# Side-chain changes in a minibinder against a Chitinophagaceae response regulatory domain

A binder at this site must cover hydrophobic side chains while accommodating the charged groups beside them, which are costly to strip of water. The target was a response regulatory domain-containing protein from Chitinophagaceae, and the sequence used may represent a single domain of it.

Target sequence: MHAMKKRVLIFDDDADILHVCTIVLETSGFEVATQNNCHDIVKKVADCRPDVILLDNKIPPTGGIVASQELKASIDYRGLPIVFFSANQDIARLAGEAGADFYIEKPFDLDHLVMMLRRACAGY

Starting 88-residue minibinder: MTRSERKLLEALKLIEELAREGPGKLKEAAEVLQEKYEYFPEKKKEAVQLHIQFLRQADEELAEKLIDLAIPVIKRWLRRMKEERERQ

Here is the predicted structure of the unmutated complex.
């Protein structure tokens, strides 16, 4: 394998969102893993070894802000790029509170999703 | 059958017809979903919005995959709406 696909780990509790994003991202050249909750997020990230995280604001049990802060507090994962996503109009403030590196507002189109994840991977 | 159930069934039939017309017609399913958007359950609307946005930019291969996902989802929601109606 001369080129390694970048791996996205998606956290969202809506299975239909997980499925549709998986199809789009796999077609765009990513490997995709999904989680429907953020319980033990450091362990989930360690097991997956993703290149970028796509993190929903309302992911149970804690929400995306706390989940992101937990990863940024970890010496092993504070450099792992996090793309925060939410339907909330105040997403820039929420992403800042989370310490997230990037954000994208729901709903987003295909080109914007792929571009953002590629940018996140390029800076990692 | 409720009005929302009838509208979603109409959406399903139109999408299946577009699929039978050929892969060049699959992107038009985005407009069917947009037209029927208000009749989806509130908790499904975020996923429906993503389907619409992705279909509008999809090539024919991706559109086929997205529609193959959407059809069973709509059928599942129609079943759940029927079950909920009959429980009351």
């Amino acid at each position: 394998m001369h080129a390694m696909k970048k791996r996205v780990l998606i956290f969202d509790d809506d299975a239909d969102i997980l499925h549709v994003c998986t199809i789009v991202l796999e077609t765009s050249g990513f490997e995709v893993a999904t989680q429907n909750n953020c319980h033990d997020i450091v362990k989930k990230v360690a097991d997956c070894r993703p290149d970028v995280i796509l993190l929903d604001n309302k992911i149970p049990p804690t929400g995306g802000i706390v989940a992101s802060q937990e990863l940024k507090a970890s010496i092993d994962y504070r450099g792992l790029p996090i793309v925060f996503f939410s339907a909330n109009q105040d997403i820039a403030r929420l992403a800042g509170e989370a310490g997230a590196d990037f954000y994208i507002e729901k709903p987003f189109d295909l080109d914007h999703l792929v571009m953002m994840l590629r940018r996140a991977c390029a800076g990692y | 059958m409720t009005r929302s159930e009838r509208k979603l069934l109409e959406a399903l039939k139109l999408i299946e017809e577009l699929a039978r017309e050929g892969p060049g017609k699959l992107k038009e399913a985005a407009e069917v979903l947009q037209e029927k958007y208000e009749y989806f359950p509130e908790k499904k609307k975020e996923a429906v919005q993503l389907h619409i946005q992705f279909l509008r930019q999809a090539d024919e291969e991706l559109a086929e995959k997205l529609i193959d996902l959407a059809i069973p989802v709509i059928k599942r929601w129609l079943r759940r709406m029927k079950e909920e109606r009959e429980r009351q």

On the target, Ile17, Val20, Ile23, Val24, Pro107, Phe108 and Leu110 formed a nonpolar surface, bordered by Asp14, Asp16, Lys106, Asp109 and Asp111. Each mutant was compared with the parent sequence, meaning the best design up to that point. Every binding outcome is a prediction from a modelled interface, with neither structures nor outcomes measured.

## 1. Lysine 43 to arginine

Lysine 43, in binder helix 3, only grazed target Asp14 and was changed to arginine. The change was predicted to be neutral and was not kept. Arg43 remained just as peripheral, which probably left little to distinguish the two cations.

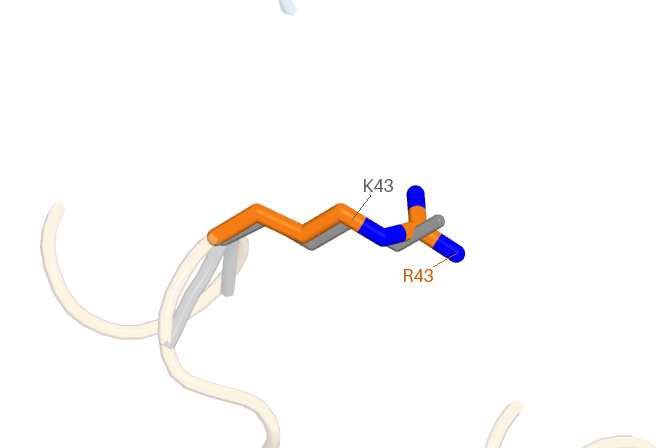
Lysine 43 to arginine, with the old side chain in gray and the new in orange; target residues, blue in the close-ups, are here too distant to be drawn. Throughout, dashed lines are the polar contacts of just the one model drawn; the discussion ignores those that don't recur across predictions.

## 2. Phenylalanine 54 to alanine

Phenylalanine 54 in binder helix 3 lay against target Val20, Cys21, Val24, Phe108, Asp109 and Leu110. Changing it to alanine was predicted to diminish binding, so the parent sequence stood. Ala54 scarcely reached Val24 and Leu110, and binder Gln57 lost its packing on Asp109 and Leu110 and its hydrogen bond to the Leu110 backbone. The ring apparently both filled the hydrophobic surface and supported neighbouring contacts.

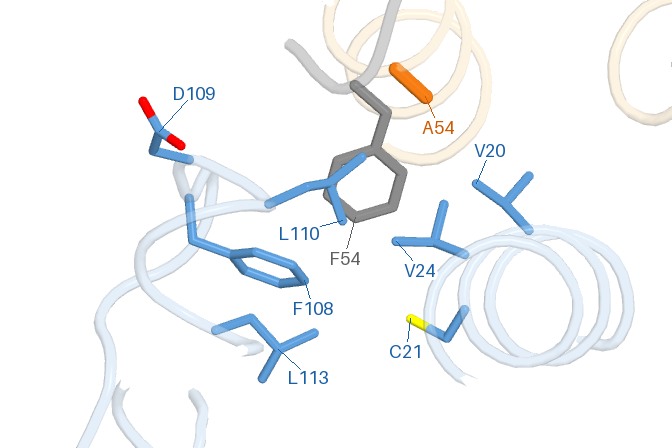
Phenylalanine 54 to alanine, among target Val20, Cys21, Val24, Phe108 and Leu110.

## 3. Glutamine 49 to glutamate

Glutamine 49 in binder helix 3, which rested on target Pro107, became glutamate. This was predicted to be tolerated, without benefit, and was not adopted. The similarly shaped Glu49 kept the proline contact, suggesting that charge mattered little here, and binder Gln57 gained a hydrogen bond to target Asp109.

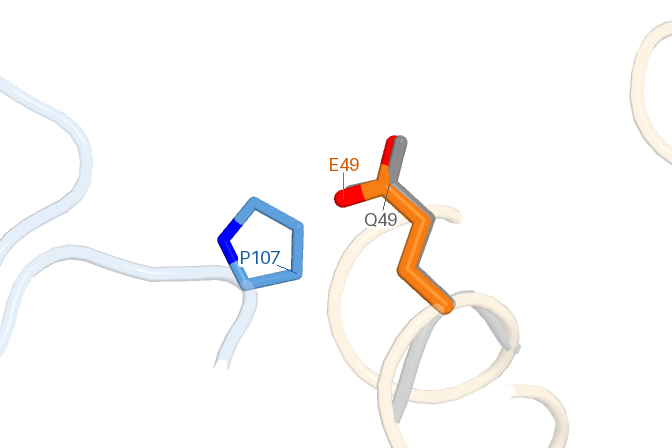
Glutamine 49 to glutamate, beside target Pro107.

## 4. Glutamate 46 to glutamine and glutamine 57 to tyrosine

Both changes lay in binder helix 3. Glu46 had formed a salt bridge with target Lys106. Gln57 had packed along target Asp109, Leu110 and Asp111, hydrogen bonding to the backbone of the latter two and to the Asp111 side chain. The mutant was predicted to bind far more weakly and was discarded. It could not be placed reliably on the target, so its contacts were unknown. Loss of the polar interactions was a plausible cause, but neither change was isolated.

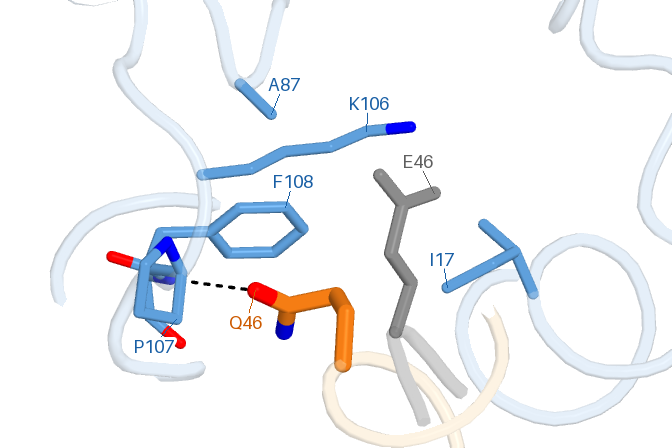
Glutamate 46 to glutamine, with target Ile17, Ala87, Lys106, Pro107 and Phe108.

## 5. Leucine 62 to methionine

Leucine 62 in binder helix 4 touched target Ile23, Val24 and Thr27. Methionine in its place was predicted to be neutral, and leucine stayed. Met62 traded Ile23 for target Leu110, while binder Leu66 settled against Val24, so one nonpolar arrangement seemed to substitute for another.

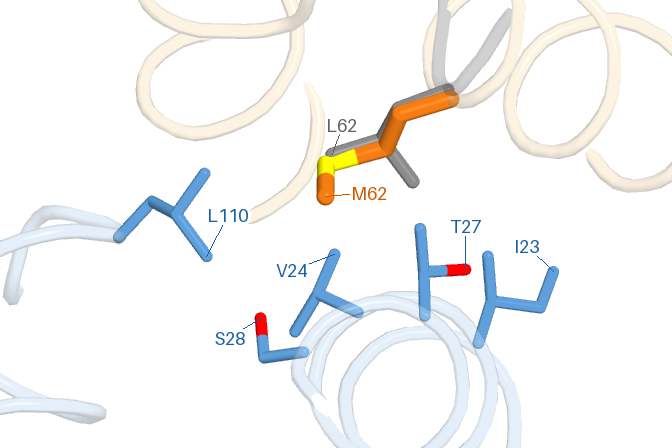
Leucine 62 to methionine, near target Ile23, Val24, Thr27 and Leu110.

## 6. Leucine 50 to phenylalanine and glutamine 57 to threonine

In binder helix 3, Leu50 had covered target Ile17, Val20, Pro107 and Phe108, and Gln57 had hydrogen bonded to target Leu110 and Asp111. The double mutant underperformed in silico and was set aside. Phe50 exchanged Val20 for target Lys106, while Thr57 merely brushed Leu110. Threonine was probably too short to make the hydrogen bonds, although the altered packing at position 50 may have contributed.

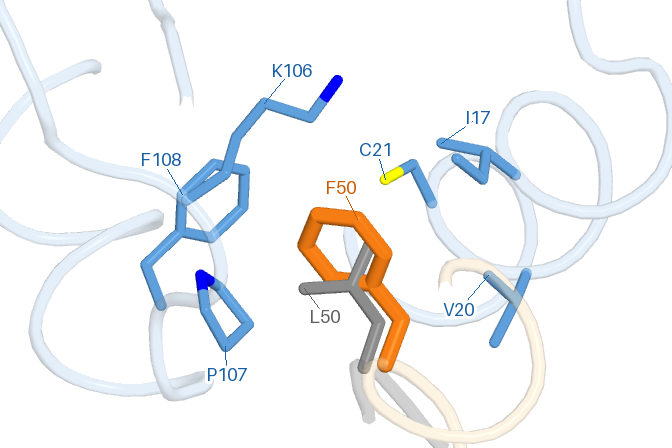
Leucine 50 to phenylalanine, with target Ile17, Val20, Lys106, Pro107 and Phe108.

## 7. Leucine 50 to glutamine and leucine 69 to tyrosine

Binder Leu50 had spanned target Ile17, Val20, Pro107 and Phe108, while Leu69 in binder helix 4 lay on target His19, Val20 and Ile23. Together the changes were predicted to be severely damaging, and both leucines were retained. No trustworthy bound arrangement emerged. An amide on a nonpolar surface, a bulky phenol in a leucine-sized space, or both may have been responsible.

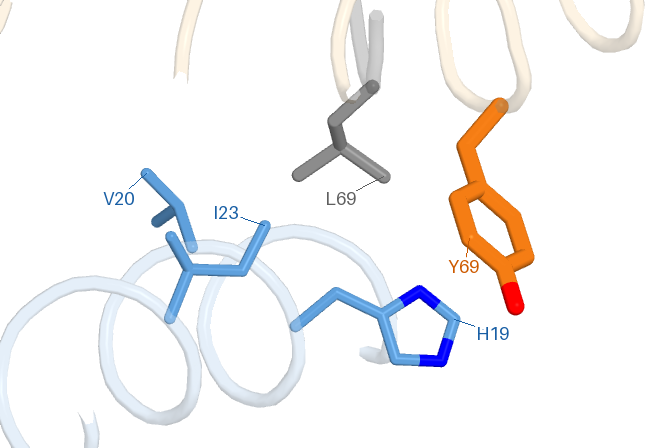
Leucine 69 to tyrosine, with the mutant overlaid on the earlier design's pose beside target His19, Val20 and Ile23.

## 8. Phenylalanine 54 to methionine and arginine 76 to tyrosine

Binder Phe54 had occupied the surface around target Val24 and Phe108, and Arg76 in binder helix 4 had formed a salt bridge with target Asp16. This pair of changes was predicted to diminish binding greatly and was rejected. The modelled complex was too uncertain to interpret. Loss of the ring would be consistent with mutant 2, but the share due to Tyr76 was unknown.

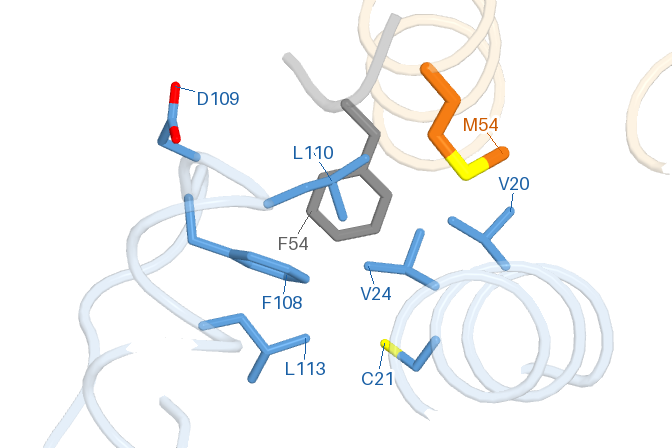
Phenylalanine 54 to methionine, among target Val20, Cys21, Val24, Phe108 and Leu110.

## 9. Glutamine 53 to arginine

Glutamine 53 in binder helix 3 lay against target Asp109. Its change to arginine was predicted to boost binding, and this mutant became the parent sequence. Arg53 formed a salt bridge with Asp109 and packed against target Pro107 and Phe108. Arginine probably suited this loop because its long stem could cover nonpolar surface while its tip paired with the carboxylate.

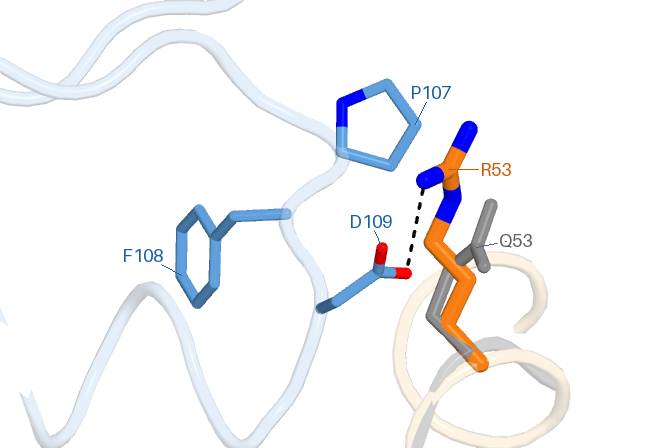
Glutamine 53 to arginine, beside target Pro107, Phe108 and Asp109.

## 10. Histidine 51 to tryptophan and arginine 76 to alanine

His51 in binder helix 3 had touched target Val20, and binder Arg76 had paired with target Asp16. The combination was predicted to be neutral and was not carried forward. Trp51 reached nothing beyond Val20, and Ala76 made no lasting contact. The salt bridge appeared dispensable, unless the larger ring offset its loss.

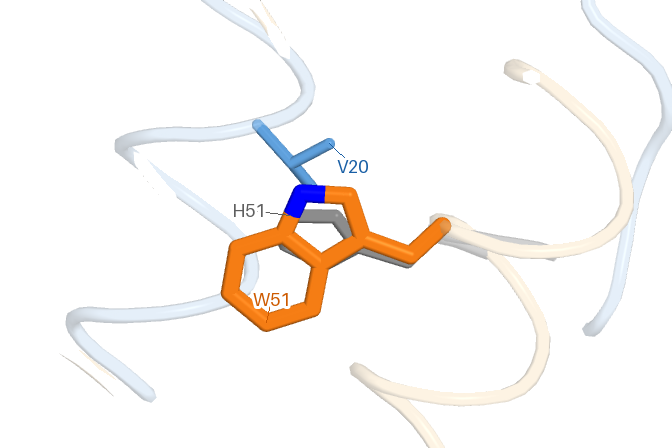
Histidine 51 to tryptophan, next to target Val20.

## 11. Glutamine 57 to leucine and arginine 76 to aspartate

Binder Gln57 had hydrogen bonded to target Leu110 and Asp111, while binder Arg76 countered the charge of target Asp16. The mutant underperformed by a wide margin in silico, leaving the parent sequence unchanged. Leu57 rested on target Asp109 and Leu110 without hydrogen bonds, Asp76 had no stable partner, and binder Phe54 lost target Cys21. The missing hydrogen bonds and repulsion from Asp16 could both have contributed.

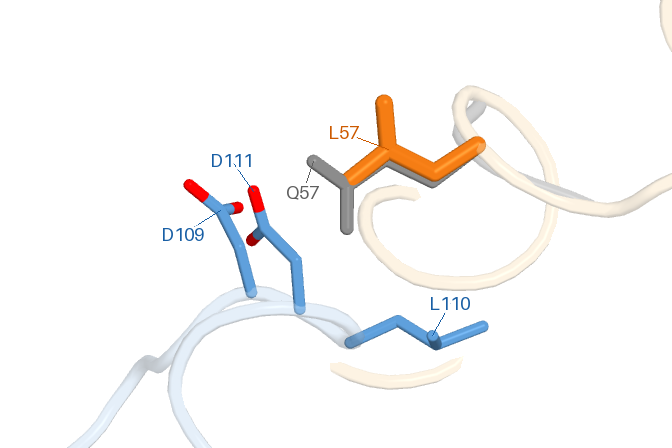
Glutamine 57 to leucine, with target Asp109, Leu110 and Asp111.

## 12. Lysine 65 to valine

Lysine 65 in binder helix 4 leaned on target Ile23. The change to valine was predicted to be strongly deleterious and was dropped. Val65 hardly reached Ile23, but so small a contact loss did not explain the size of the effect. Valine's low helix propensity may have played a part.

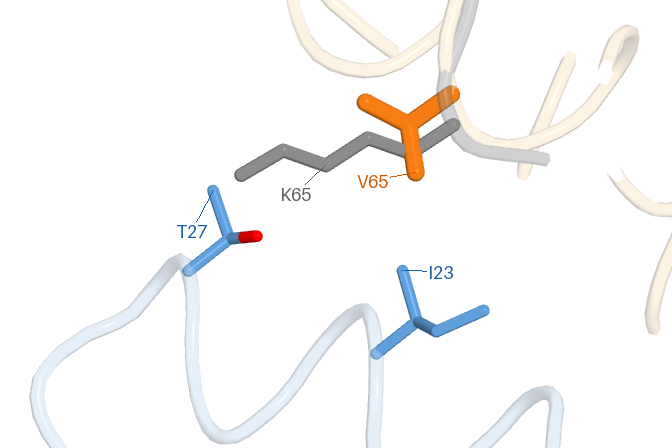
Lysine 65 to valine, near target Ile23 and Thr27.

## 13. Lysine 43 to arginine and leucine 66 to isoleucine

Binder Lys43 had skimmed target Asp14, and Leu66 in binder helix 4 had made only glancing contact with target Val20, Ile23 and Val24. The changes were predicted to be tolerated, with no advantage, and neither was kept. Arg43 stayed marginal. Ile66 packed against Val20 and binder His51 against target Asp16, but binder Leu50 lost Val20, suggesting that packing was merely redistributed.

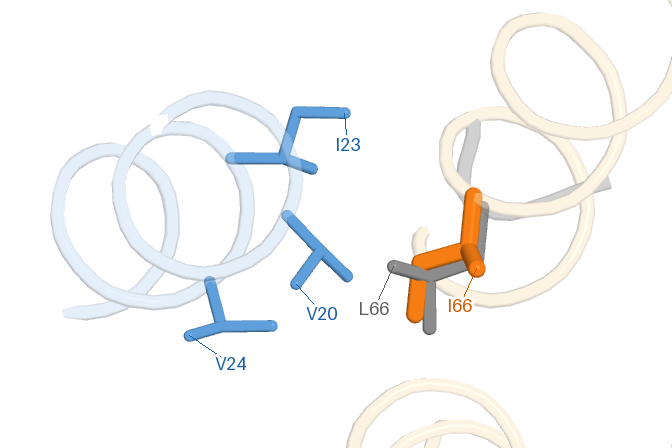
Leucine 66 to isoleucine, with target Val20, Ile23 and Val24.

## 14. Leucine 50 to isoleucine and phenylalanine 54 to alanine

Binder Leu50 and Phe54 had together covered the target's hydrophobic centre, both touching Val20 and Phe108. This mutant was predicted to bind much more weakly and was discarded. Ile50 lost target Pro107, and Ala54 only grazed target Val24 and Leu110. A new hydrogen bond from binder Arg53 to the Pro107 backbone did not compensate. Given mutant 2, the missing ring probably accounted for part of the decline, with isoleucine possibly adding to it.

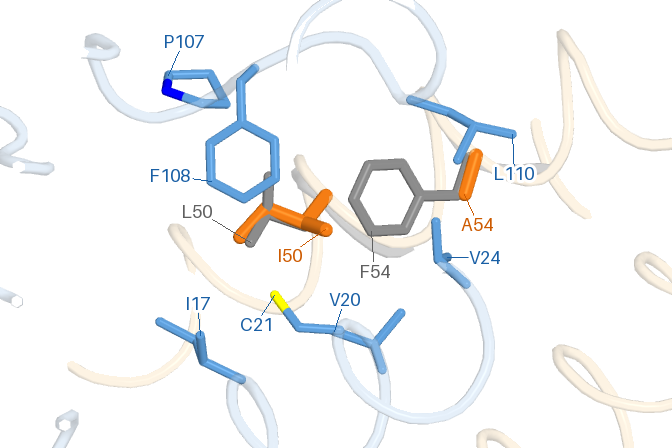
Leucine 50 to isoleucine and phenylalanine 54 to alanine, with target Ile17, Val20, Val24, Pro107, Phe108 and Leu110.

## 15. Glutamine 57 to tyrosine

Binder Gln57, which hydrogen bonded to the target backbone at Leu110 and Asp111 and to the Asp111 side chain, was changed alone to tyrosine. The change was predicted to be damaging, and glutamine remained. Tyr57 lay against target Asp109 and made none of those bonds. This supported the inference that the amide mattered, in agreement with mutants 4, 6 and 11.

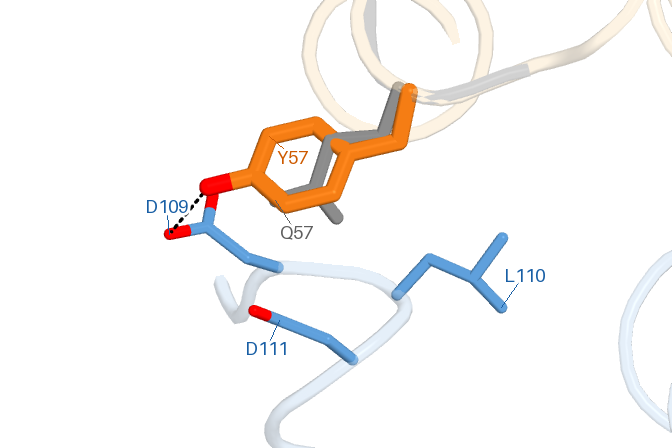
Glutamine 57 to tyrosine, beside target Asp109, Leu110 and Asp111.

## 16. Glutamate 46 to isoleucine and valine 73 to isoleucine

Binder Glu46 had formed a salt bridge with target Lys106, and Val73 in binder helix 4 had only just reached target Asp16. The mutant outperformed the parent sequence in silico and replaced it. Ile46 packed against target Ile17 and Lys106, and Ile73 against Asp16. The added packing may have outweighed an ion pair weakened by water, although neither change could be credited separately.

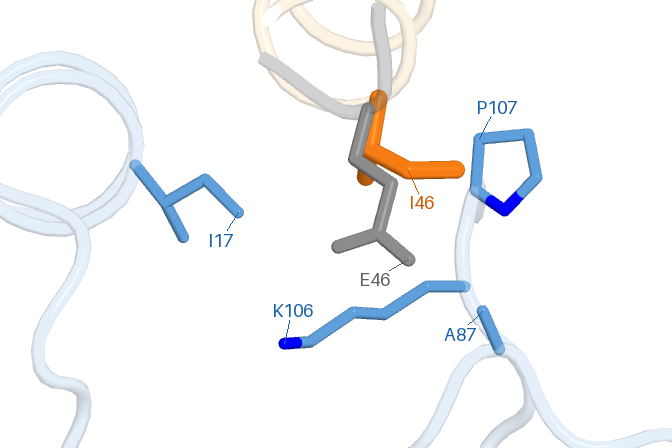
Glutamate 46 to isoleucine, with target Ile17, Ala87, Lys106 and Pro107.

## 17. Tryptophan 77 to isoleucine

Tryptophan 77 in binder helix 4 lay against target Asp16 and hydrogen bonded to it. Isoleucine here was predicted to be neutral and was not adopted. Ile77 made no persistent contact with the target, which suggested that the indole contributed little at this charged edge.

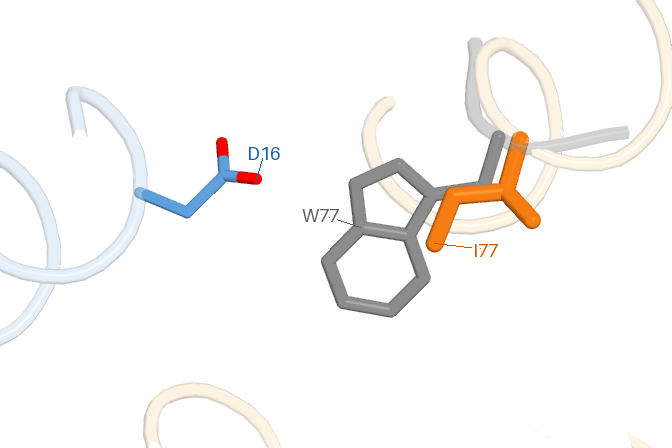
Tryptophan 77 to isoleucine, near target Asp16.

## 18. Leucine 62 to proline

Binder Leu62, now resting on target Val24 and Thr27, was changed to proline. The change was predicted to be highly deleterious and was rejected. Pro62 no longer engaged the target. Binder Ile46 lost target Ile17, binder Ala47 lost target Asp16, and binder Arg53 lost its salt bridge, although binder His51, Arg53 and Phe54 found other contacts. Since methionine had been tolerated, proline, which lacks a backbone NH, probably distorted helix 4 and shifted the interface.

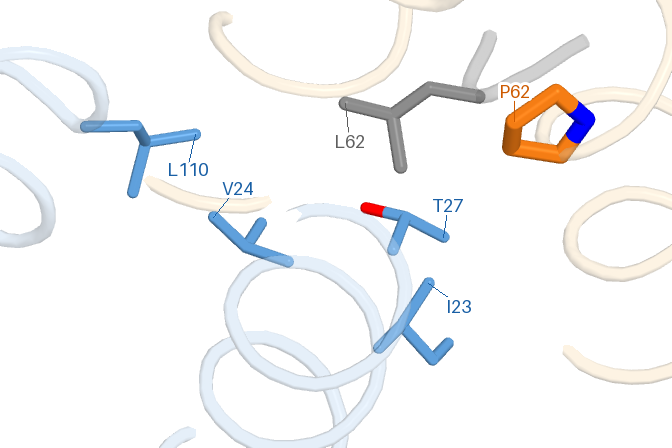
Leucine 62 to proline, with target Ile23, Val24, Thr27 and Leu110.

## The final design and the preferences of the target

The best design was mutant 16, which combined glutamine 53 to arginine, glutamate 46 to isoleucine and valine 73 to isoleucine. It was predicted to bind far more tightly than the starting design, and its interface was modelled with confidence.

Final sequence: MTRSERKLLEALKLIEELAREGPGKLKEAAEVLQEKYEYFPEKKKIAVQLHIRFLRQADEELAEKLIDLAIPIIKRWLRRMKEERERQ

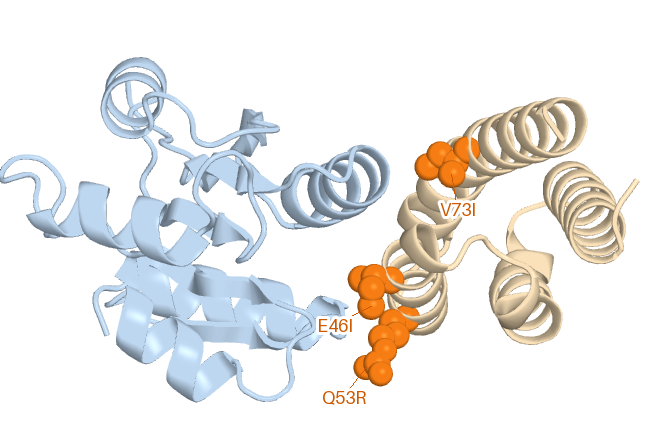
The final complex, with the target in pale blue, the binder in pale orange and the side chains that differ from the start as orange spheres.

The predictions favored an interface carried by binder helix 3. Position 54 was best served by phenylalanine on the surface around target Val20, Val24, Phe108 and Leu110. Leucine suited position 50, although its replacements were only tested alongside other changes. At the polar border, the predictions favored glutamine at 57, hydrogen bonded to target Leu110 and Asp111, and arginine at 53, paired with target Asp109. Isoleucines at 46 and 73 were favored as a pair, extending the packing toward target Ile17 and Asp16.

On binder helix 4, the predictions supported leucine or methionine at 62, lysine over valine at 65 and, less certainly, leucine at 69. Binder positions 43, 49, 51, 66 and 77 tolerated the changes tried, as did 76 when alanine accompanied Trp51. The predictions disfavored removing the ring at 54, replacing the amide at 57 and placing proline at 62. On the weaker evidence of paired changes, they also argued against a polar residue at 50 and an acid at 76, facing target Asp16.